The target is methylated-DNA--protein-cysteine methyltransferase from Cytophagales.

Target sequence: MYELLYNSPIGLLLVKGSQAGIRSVQFQTDHSYHLAQDQQLPDCMLEAVEQLTDYFCHQRNSFDLPLDLSGTPFQQTVWKALLNIPPGQTLSYGQLAERIGAPGSARAVGMANAQNPCLILLPCHRVIGSNGVLTGYAGGLLRKQWLLQHEQQVLQLCLF

Starting minibinder sequence: QAPIVTLFKDKNGKYPSYYLFIYGEEPDRKELEKAARRAGISLEEAEEQVEEAMEKVRKYLEQ

Computed backbone of the complex, before any changes:
Amino acid sequence: MYELLYNSPIGLLLVKGSQAGIRSVQFQTDHSYHLAQDQQLPDCMLEAVEQLTDYFCHQRNSFDLPLDLSGTPFQQTVWKALLNIPPGQTLSYGQLAERIGAPGSARAVGMANAQNPCLILLPCHRVIGSNGVLTGYAGGLLRKQWLLQHEQQVLQLCLF
Amino acid sequence: QAPIVTLFKDKNGKYPSYYLFIYGEEPDRKELEKAARRAGISLEEAEEQVEEAMEKVRKYLEQ
């Protein structure tokens, strides 16, 4: 398991991965950091740095990275469905539940969304409450708002 | 230690598509000068932004 610290505009990200792919992207919430002398990072992690940098620099809103996700079949269904929400767009929790063939499961979808292991790469910030209310985000609501606004700025530039 | 990646703000508060890997406690001087030029900021401002980034990391690791 390899690690890097990415000092993003909205806080310090801990990125974990292996040769199999990116395993997690989380804001600083885990103190089990281990000293590693050799920092020959897997190619997928170097590519994650490139794509995250392009994202924060308004040059990318979608990611093309191998992910190595662990979770229940329902969690993985929810997380993969997040990738189909275009940048600058949002779904409600109920709409996402309908999209995955589980109408009426908005609460379960919300719980799976909150367990997203790869913040930003899996765009759980694009799922919001009915009437546009921001109701939860593992990185906090200020970061959720920032990410949504950030993606709108890119869309405005593309229209010109 | 894991490497630390940092970005740089330009004078308009935007992030150019450039980053710097930092291994250990200090960036390589030549790489920092290159990063400052790419971001269009002074070396002094680039040093300040790196120090802010490194301070966040140190606080994270002290727990």

Every structure and outcome here comes from computational prediction, not laboratory measurement.

## Trial 1: V57Y

Q: What happens when V57Y puts an aromatic ring into the binder's second helix?

A: The substitution is predicted to diminish binding. Val57 rests against the target's Leu5 and Leu12, whereas tyrosine reaches only Leu5, suggesting that a compact side chain fits this hydrophobic patch better. Binder Lys56 gains a hydrogen bond to target Asn7, but binder Ser17 loses one to target Asp54. The parent sequence, meaning the best design so far, stays unchanged.

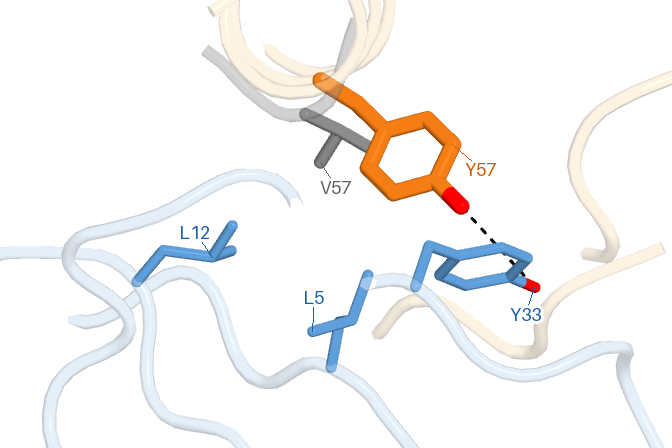
V57Y near target Leu5, Leu12 and Tyr33, with the old side chain gray, the new one orange and target residues blue. Dashes in these pictures mark polar contacts in a single prediction; the text follows the consensus of the predictions, so the two can differ.

## Trial 2: Q1V, Y15R, V57M and Q63E

Q: How does the binder respond to Q1V, Y15R and Q63E in its loops, together with V57M in the second helix?

A: Predicted affinity falls sharply, and the variant is dropped. In the parent sequence, Gln1 makes a backbone hydrogen bond with target Ala36, Tyr15 lies against target Pro9, Val57 meets the leucine patch and Gln63 grazes target His31. The variant cannot be placed reliably, so its contacts cannot identify a culprit.

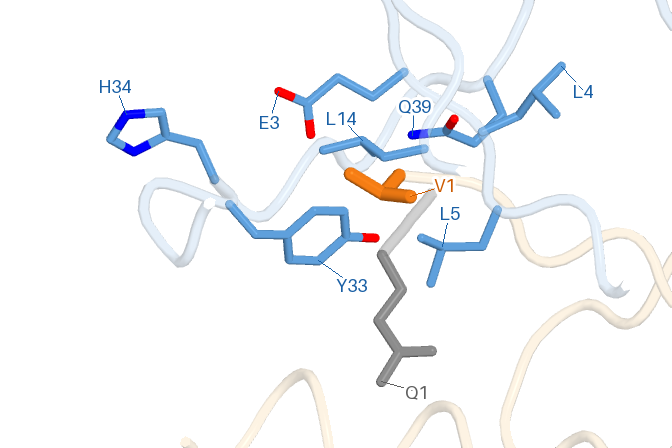
Q1V, with the variant overlaid on the earlier design's pose, near target Glu3, Leu5 and Tyr33.

## Trial 3: F21W, Y23F and Y60F

Q: What comes of exchanging aromatics through F21W in the second strand, Y23F in a loop and Y60F in the second helix?

A: The variant ranks lower and is set aside. Phe21 covers the target's Leu41, Leu46 and Val49, but the larger tryptophan finds no lasting contact, and position 23 loses its faint touch on target Gln39. Phe60 keeps target Leu5, Leu12 and Gln28 and adds Tyr33, but lacks the hydroxyl that bonds Tyr60 to the target's Asp30 backbone. Any of these changes could contribute.

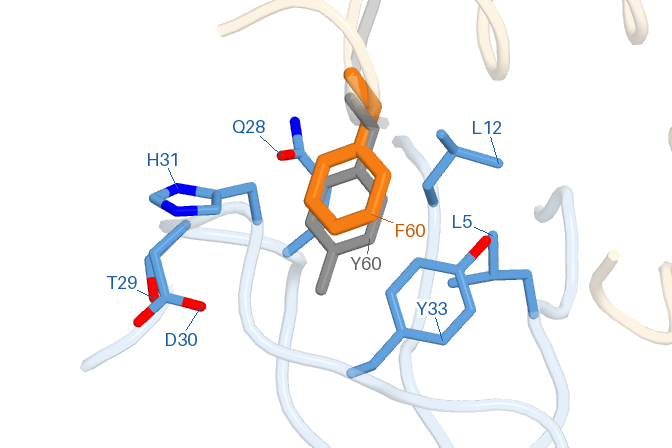
Y60F among target Leu5, Leu12, Gln28, Asp30 and Tyr33.

## Trial 4: Y18H

Q: Does Y18H, a smaller ring in the second strand, make a difference?

A: It brings a predicted gain and joins the parent sequence. Tyrosine and histidine both merely brush target Thr53, so the contacts do not explain the improvement.

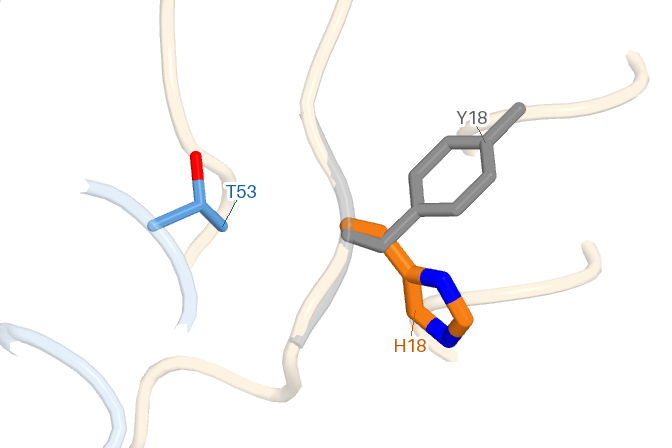
Y18H beside target Thr53.

## Trial 5: Y15R

Q: What does the loop substitution Y15R do alone?

A: The result is a large predicted loss, and Tyr15 stays. Arginine leaves target Pro9 for His58, while binder Val57 and Tyr60 lose target Leu5, and binder Thr6 loses its hydrogen bond to target Asn7. Aromatic rings stack well against proline, so Tyr15 may be an anchor that a flexible, charged chain cannot replace.

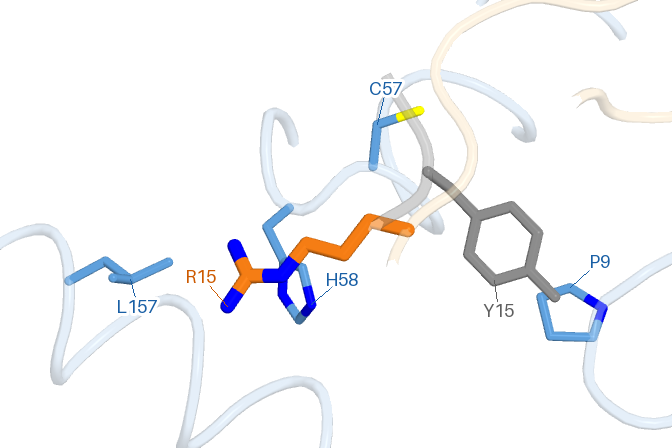
Y15R with target Pro9, Cys57 and His58.

## Trial 6: H18S

Q: What if H18S shrinks position 18 further?

A: Predicted affinity holds about level, and the parent sequence keeps histidine. Serine, too, only skims target Thr53. Since both do similarly, the earlier gain may owe more to removing tyrosine than to adding histidine.

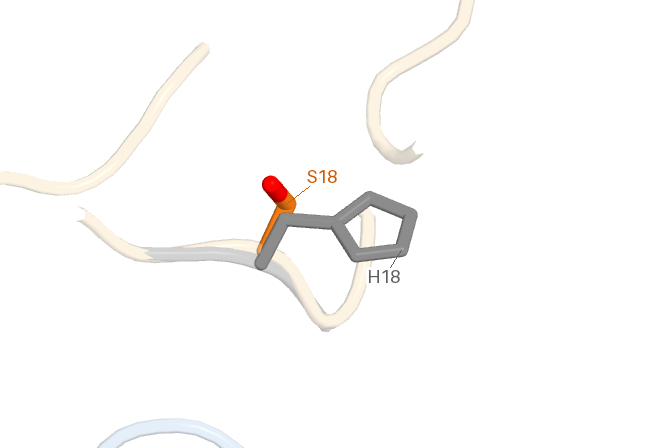
H18S, with no target residue near enough to be drawn.

## Trial 7: L7K, Y19R, V57L and L61Q

Q: How do L7K and Y19R in the strands fare alongside V57L and L61Q in the second helix?

A: They rank far lower and are discarded. In the parent sequence, Leu7 contacts target Tyr6, Pro9 and Thr53, while Tyr19 lies along target Val49, Glu50 and Thr53, hydrogen bonding to Glu50. Binder Val57 and Leu61 meet the target's leucine patch and Tyr33, respectively. Making several greasy positions polar or charged may be too disruptive, but the variant has no dependable placement to inspect.

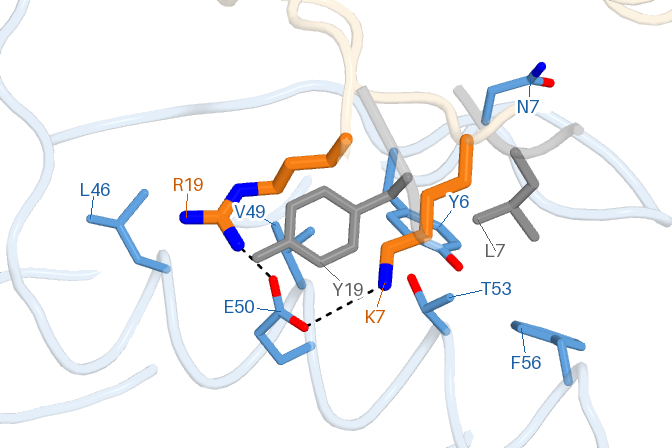
L7K and Y19R near target Tyr6, Val49, Glu50 and Thr53.

## Trial 8: T6H

Q: What follows from T6H in the first strand?

A: Predicted affinity falls steeply, so Thr6 remains. Both residues hydrogen bond to target Asn7, but with histidine the neighboring binder Leu7 loses target Tyr6. Threonine's branched side chain favors strands and may hold this segment in shape, though the small contact change hardly accounts for so large a drop.

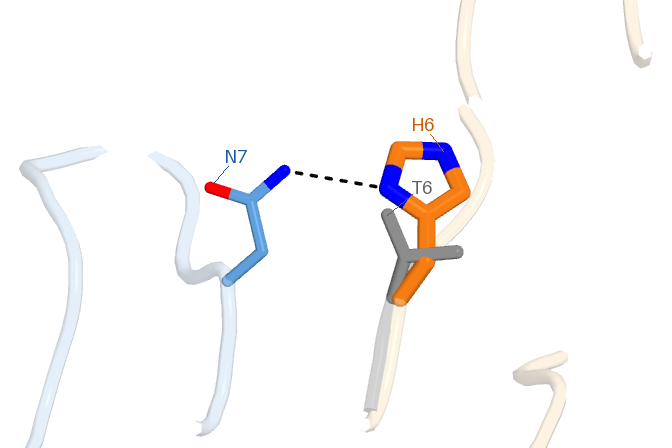
T6H next to target Asn7.

## Trial 9: I4V

Q: Does trimming one carbon from the first strand with I4V matter?

A: It is predicted to boost binding and is carried forward. Ile4 presses against target Leu5, while valine just grazes it. Less contact does not explain a gain, although valine keeps the strand-friendly branching and might ease crowding.

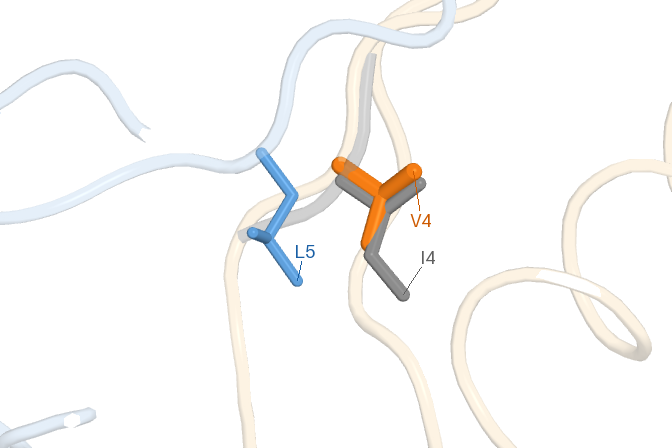
I4V beside target Leu5.

## Trial 10: Y60A

Q: What happens when Y60A removes a ring from the second helix?

A: This is a predicted loss, and Tyr60 is retained. Tyrosine spans target Leu5, Leu12 and Gln28, whereas alanine has only glancing contact with Leu12, Gln28 and Thr29. Binder Thr6 and Lys56 also lose their hydrogen bonds to target Asn7. The ring probably covers hydrophobic surface that a methyl group cannot.

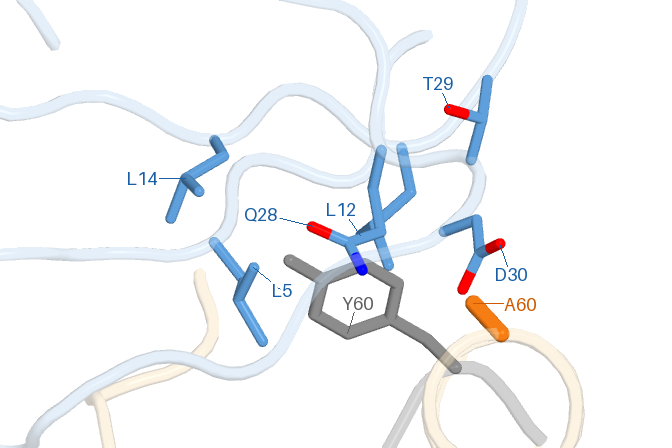
Y60A with target Leu5, Leu12, Gln28 and Thr29.

## Trial 11: V5A, K56S and Q63V

Q: Where do V5A in the first strand, K56S in the second helix and Q63V at the tail leave the design?

A: It ranks much lower, and none is kept. Ala5 preserves valine's backbone hydrogen bonds to target Leu5 and Asn7 and its contacts with Tyr6 and Val49. Ser56 is too short to keep lysine's hydrogen bond to target Asn7, and Val63 gives up a slight contact with target Thr29. The lost bond and alanine's weaker strand preference are plausible causes, but neither is isolated.

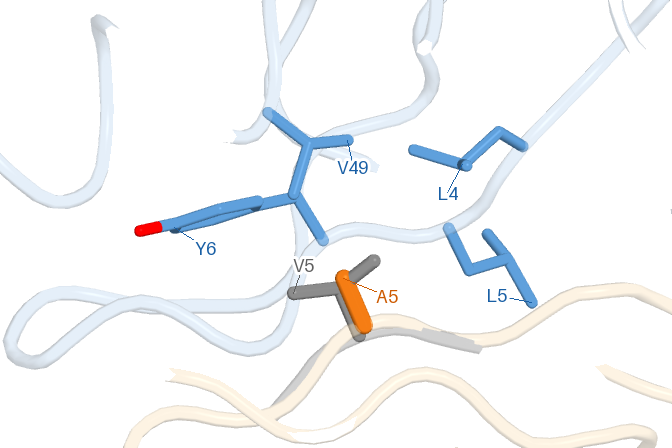
V5A near target Leu5, Tyr6 and Val49.

## Trial 12: K14R, Y15W, Y60W and Q63A

Q: What is the effect of two tryptophans, Y15W and Y60W, combined with the loop substitutions K14R and Q63A?

A: The set is predicted to diminish binding and is not adopted. Trp15 still meets target Pro9, and Trp60 adds target Leu14 to tyrosine's contacts, while Arg14 and Ala63 stay clear of the target. However, binder Thr6 and Lys56 both stop bonding to target Asn7. The added bulk may disturb this polar contact.

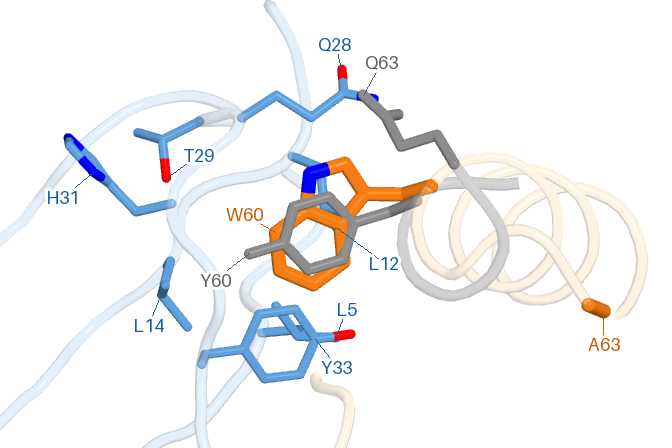
Y60W and Q63A near target Leu5, Leu12, Leu14, Gln28 and Thr29.

## Trial 13: Y15W

Q: How does Y15W behave by itself?

A: Predicted affinity falls, so the parent sequence stands. Tryptophan keeps target Pro9, and binder Ala2 and Val4 gain contacts with target Leu35 and Leu5, but binder Thr6 again loses target Asn7. The loss is milder than with arginine, suggesting that this site favors a ring, preferably one of tyrosine's size.

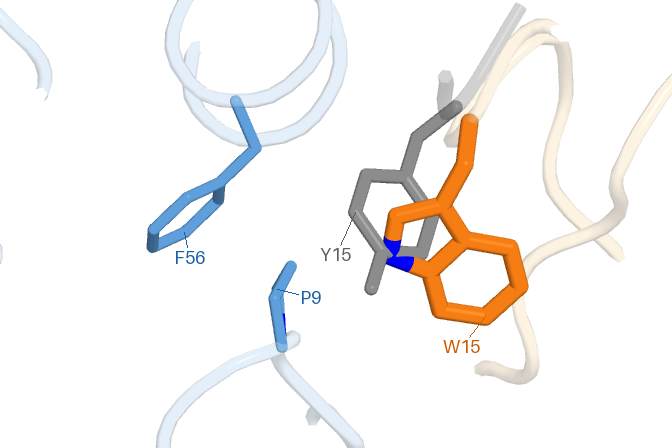
Y15W with target Pro9 and Phe56.

## Trial 14: K56Y

Q: What does K56Y, an aromatic in place of a charge on the second helix, produce?

A: A large predicted loss, which leaves Lys56 in place. Tyrosine trades the hydrogen bond to target Asn7 for contact with Leu12. Binder Thr6 also loses Asn7, and binder Val57 and Tyr60 slip off target Leu5, although Tyr60 gains a bond to the target's Gln28 backbone. Together with K56S, this suggests that the position needs a long, flexible hydrogen bond donor.

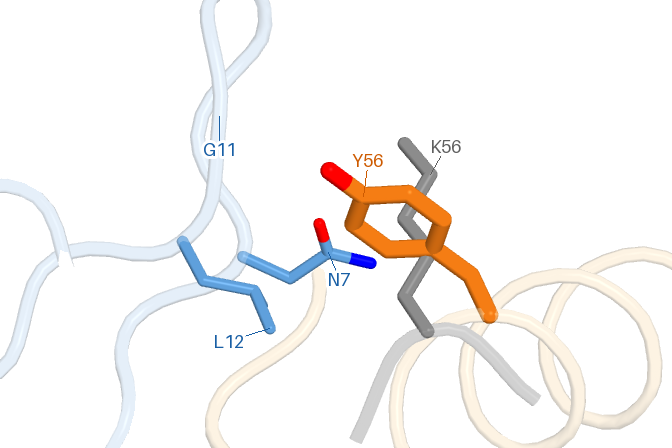
K56Y near target Asn7, Gly11 and Leu12.

## Trial 15: Q1M, V5I and A53G

Q: How do Q1M at the N-terminus, V5I in the first strand and A53G in the second helix perform together?

A: They rank far lower and are left behind. Met1 gains a backbone hydrogen bond with target Leu35, and Ile5 keeps valine's contacts while adding a backbone bond to target Asn7. Yet Gly53 lacks the methyl group that Ala53 sets against Asn7, and binder Thr6 and Lys56 lose their bonds to it. Glycine may also loosen the helix, though the blame cannot be apportioned.

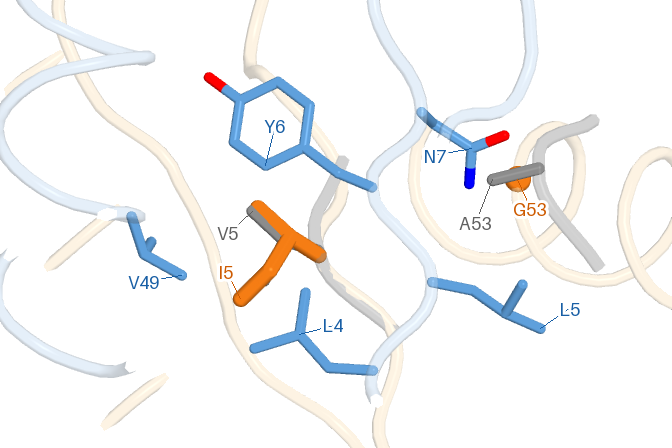
V5I and A53G with target Leu5, Tyr6, Asn7 and Val49.

## Trial 16: Q1S, A2I and I22R

Q: What results from Q1S and A2I at the N-terminus plus I22R in the second strand?

A: Predicted affinity rises, and all three enter the parent sequence. Ser1 lightly touches target Ala36, Gln37 and Asp38 rather than Leu35. Ile2 lies against target Glu3 and Leu5, whereas alanine meets Tyr33. Ile22 has no lasting target contact, but arginine forms a salt bridge with target Asp38 and a hydrogen bond to the Gln39 backbone. Both the hydrophobic contact and the charge pairing could help.

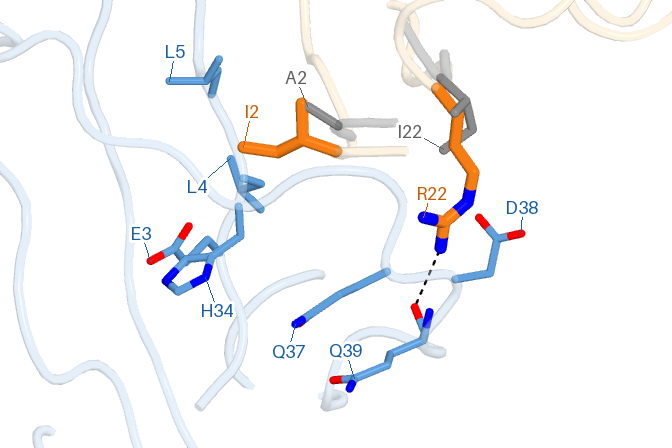
A2I and I22R near target Glu3, Leu5, Asp38 and Gln39.

## Trial 17: L7P, K14L, R38K and E51R

Q: What about L7P in the first strand, K14L in a loop, and R38K and E51R in the helices?

A: The combination is predicted to boost binding and is kept. Pro7 holds target Tyr6 and adds Asn7, giving up leucine's contacts with Pro9, Thr53 and Phe56. Binder Tyr15 now reaches target Phe56, and binder His18 hydrogen bonds to target Glu50. Leu14 newly brushes target Cys57 and His58, while Lys38 and Arg51 remain away from the target. Proline may let its neighbors settle closer, but no substitution can be credited alone.

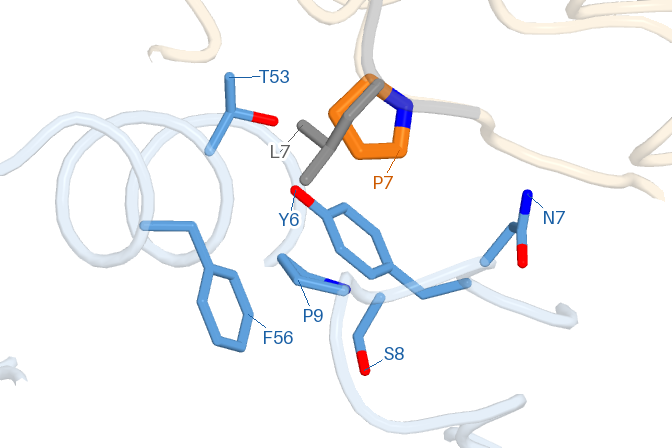
L7P near target Tyr6, Asn7, Pro9 and Phe56.

## What this target wants

The best design carries Q1S, A2I, I4V, L7P, K14L, Y18H, I22R, R38K and E51R. It ranks far higher than the start, with a confidently predicted interface.

Final sequence: SIPVVTPFKDKNGLYPSHYLFRYGEEPDRKELEKAARKAGISLEEAEEQVREAMEKVRKYLEQ

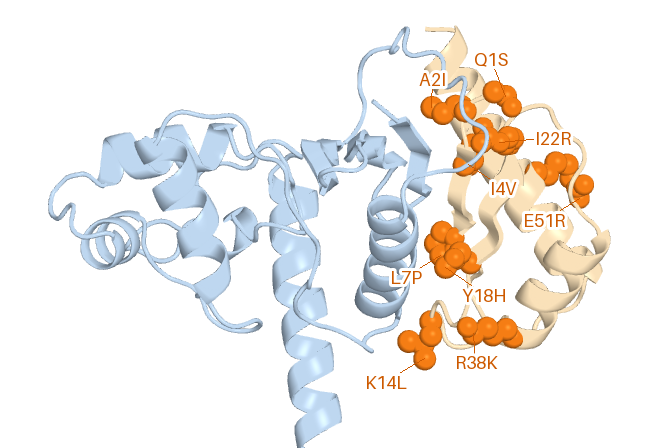
The final complex, with the target pale blue, the binder pale orange and side chains that differ from the start as orange spheres.

The predictions favor a binder strand that pairs with the target's, using the backbones of binder Pro3 and Val5 against target Leu5 and Asn7. Around target Asn7, they favor a branched polar Thr6, a small Ala53 and a long donor at Lys56. The target's Leu5 and Leu12 suit a compact hydrophobic Val57 and an aromatic Tyr60, with binder Ile2 also covering Leu5.

Toward the edges, the predictions favor binder Tyr15 against target Pro9 and Phe56. Binder His18 ends up hydrogen bonding to target Glu50 and Thr53, although serine does about as well in an earlier background. Binder Arg22 keeps its bond to the target's Gln39 backbone, but not its salt bridge.

The predictions disfavor arginine or tryptophan at binder position 15, histidine at 6, tyrosine at 56 or 57, and alanine at 60. Extra contacts elsewhere repeatedly fail to rescue variants that lose hydrogen bonds to target Asn7.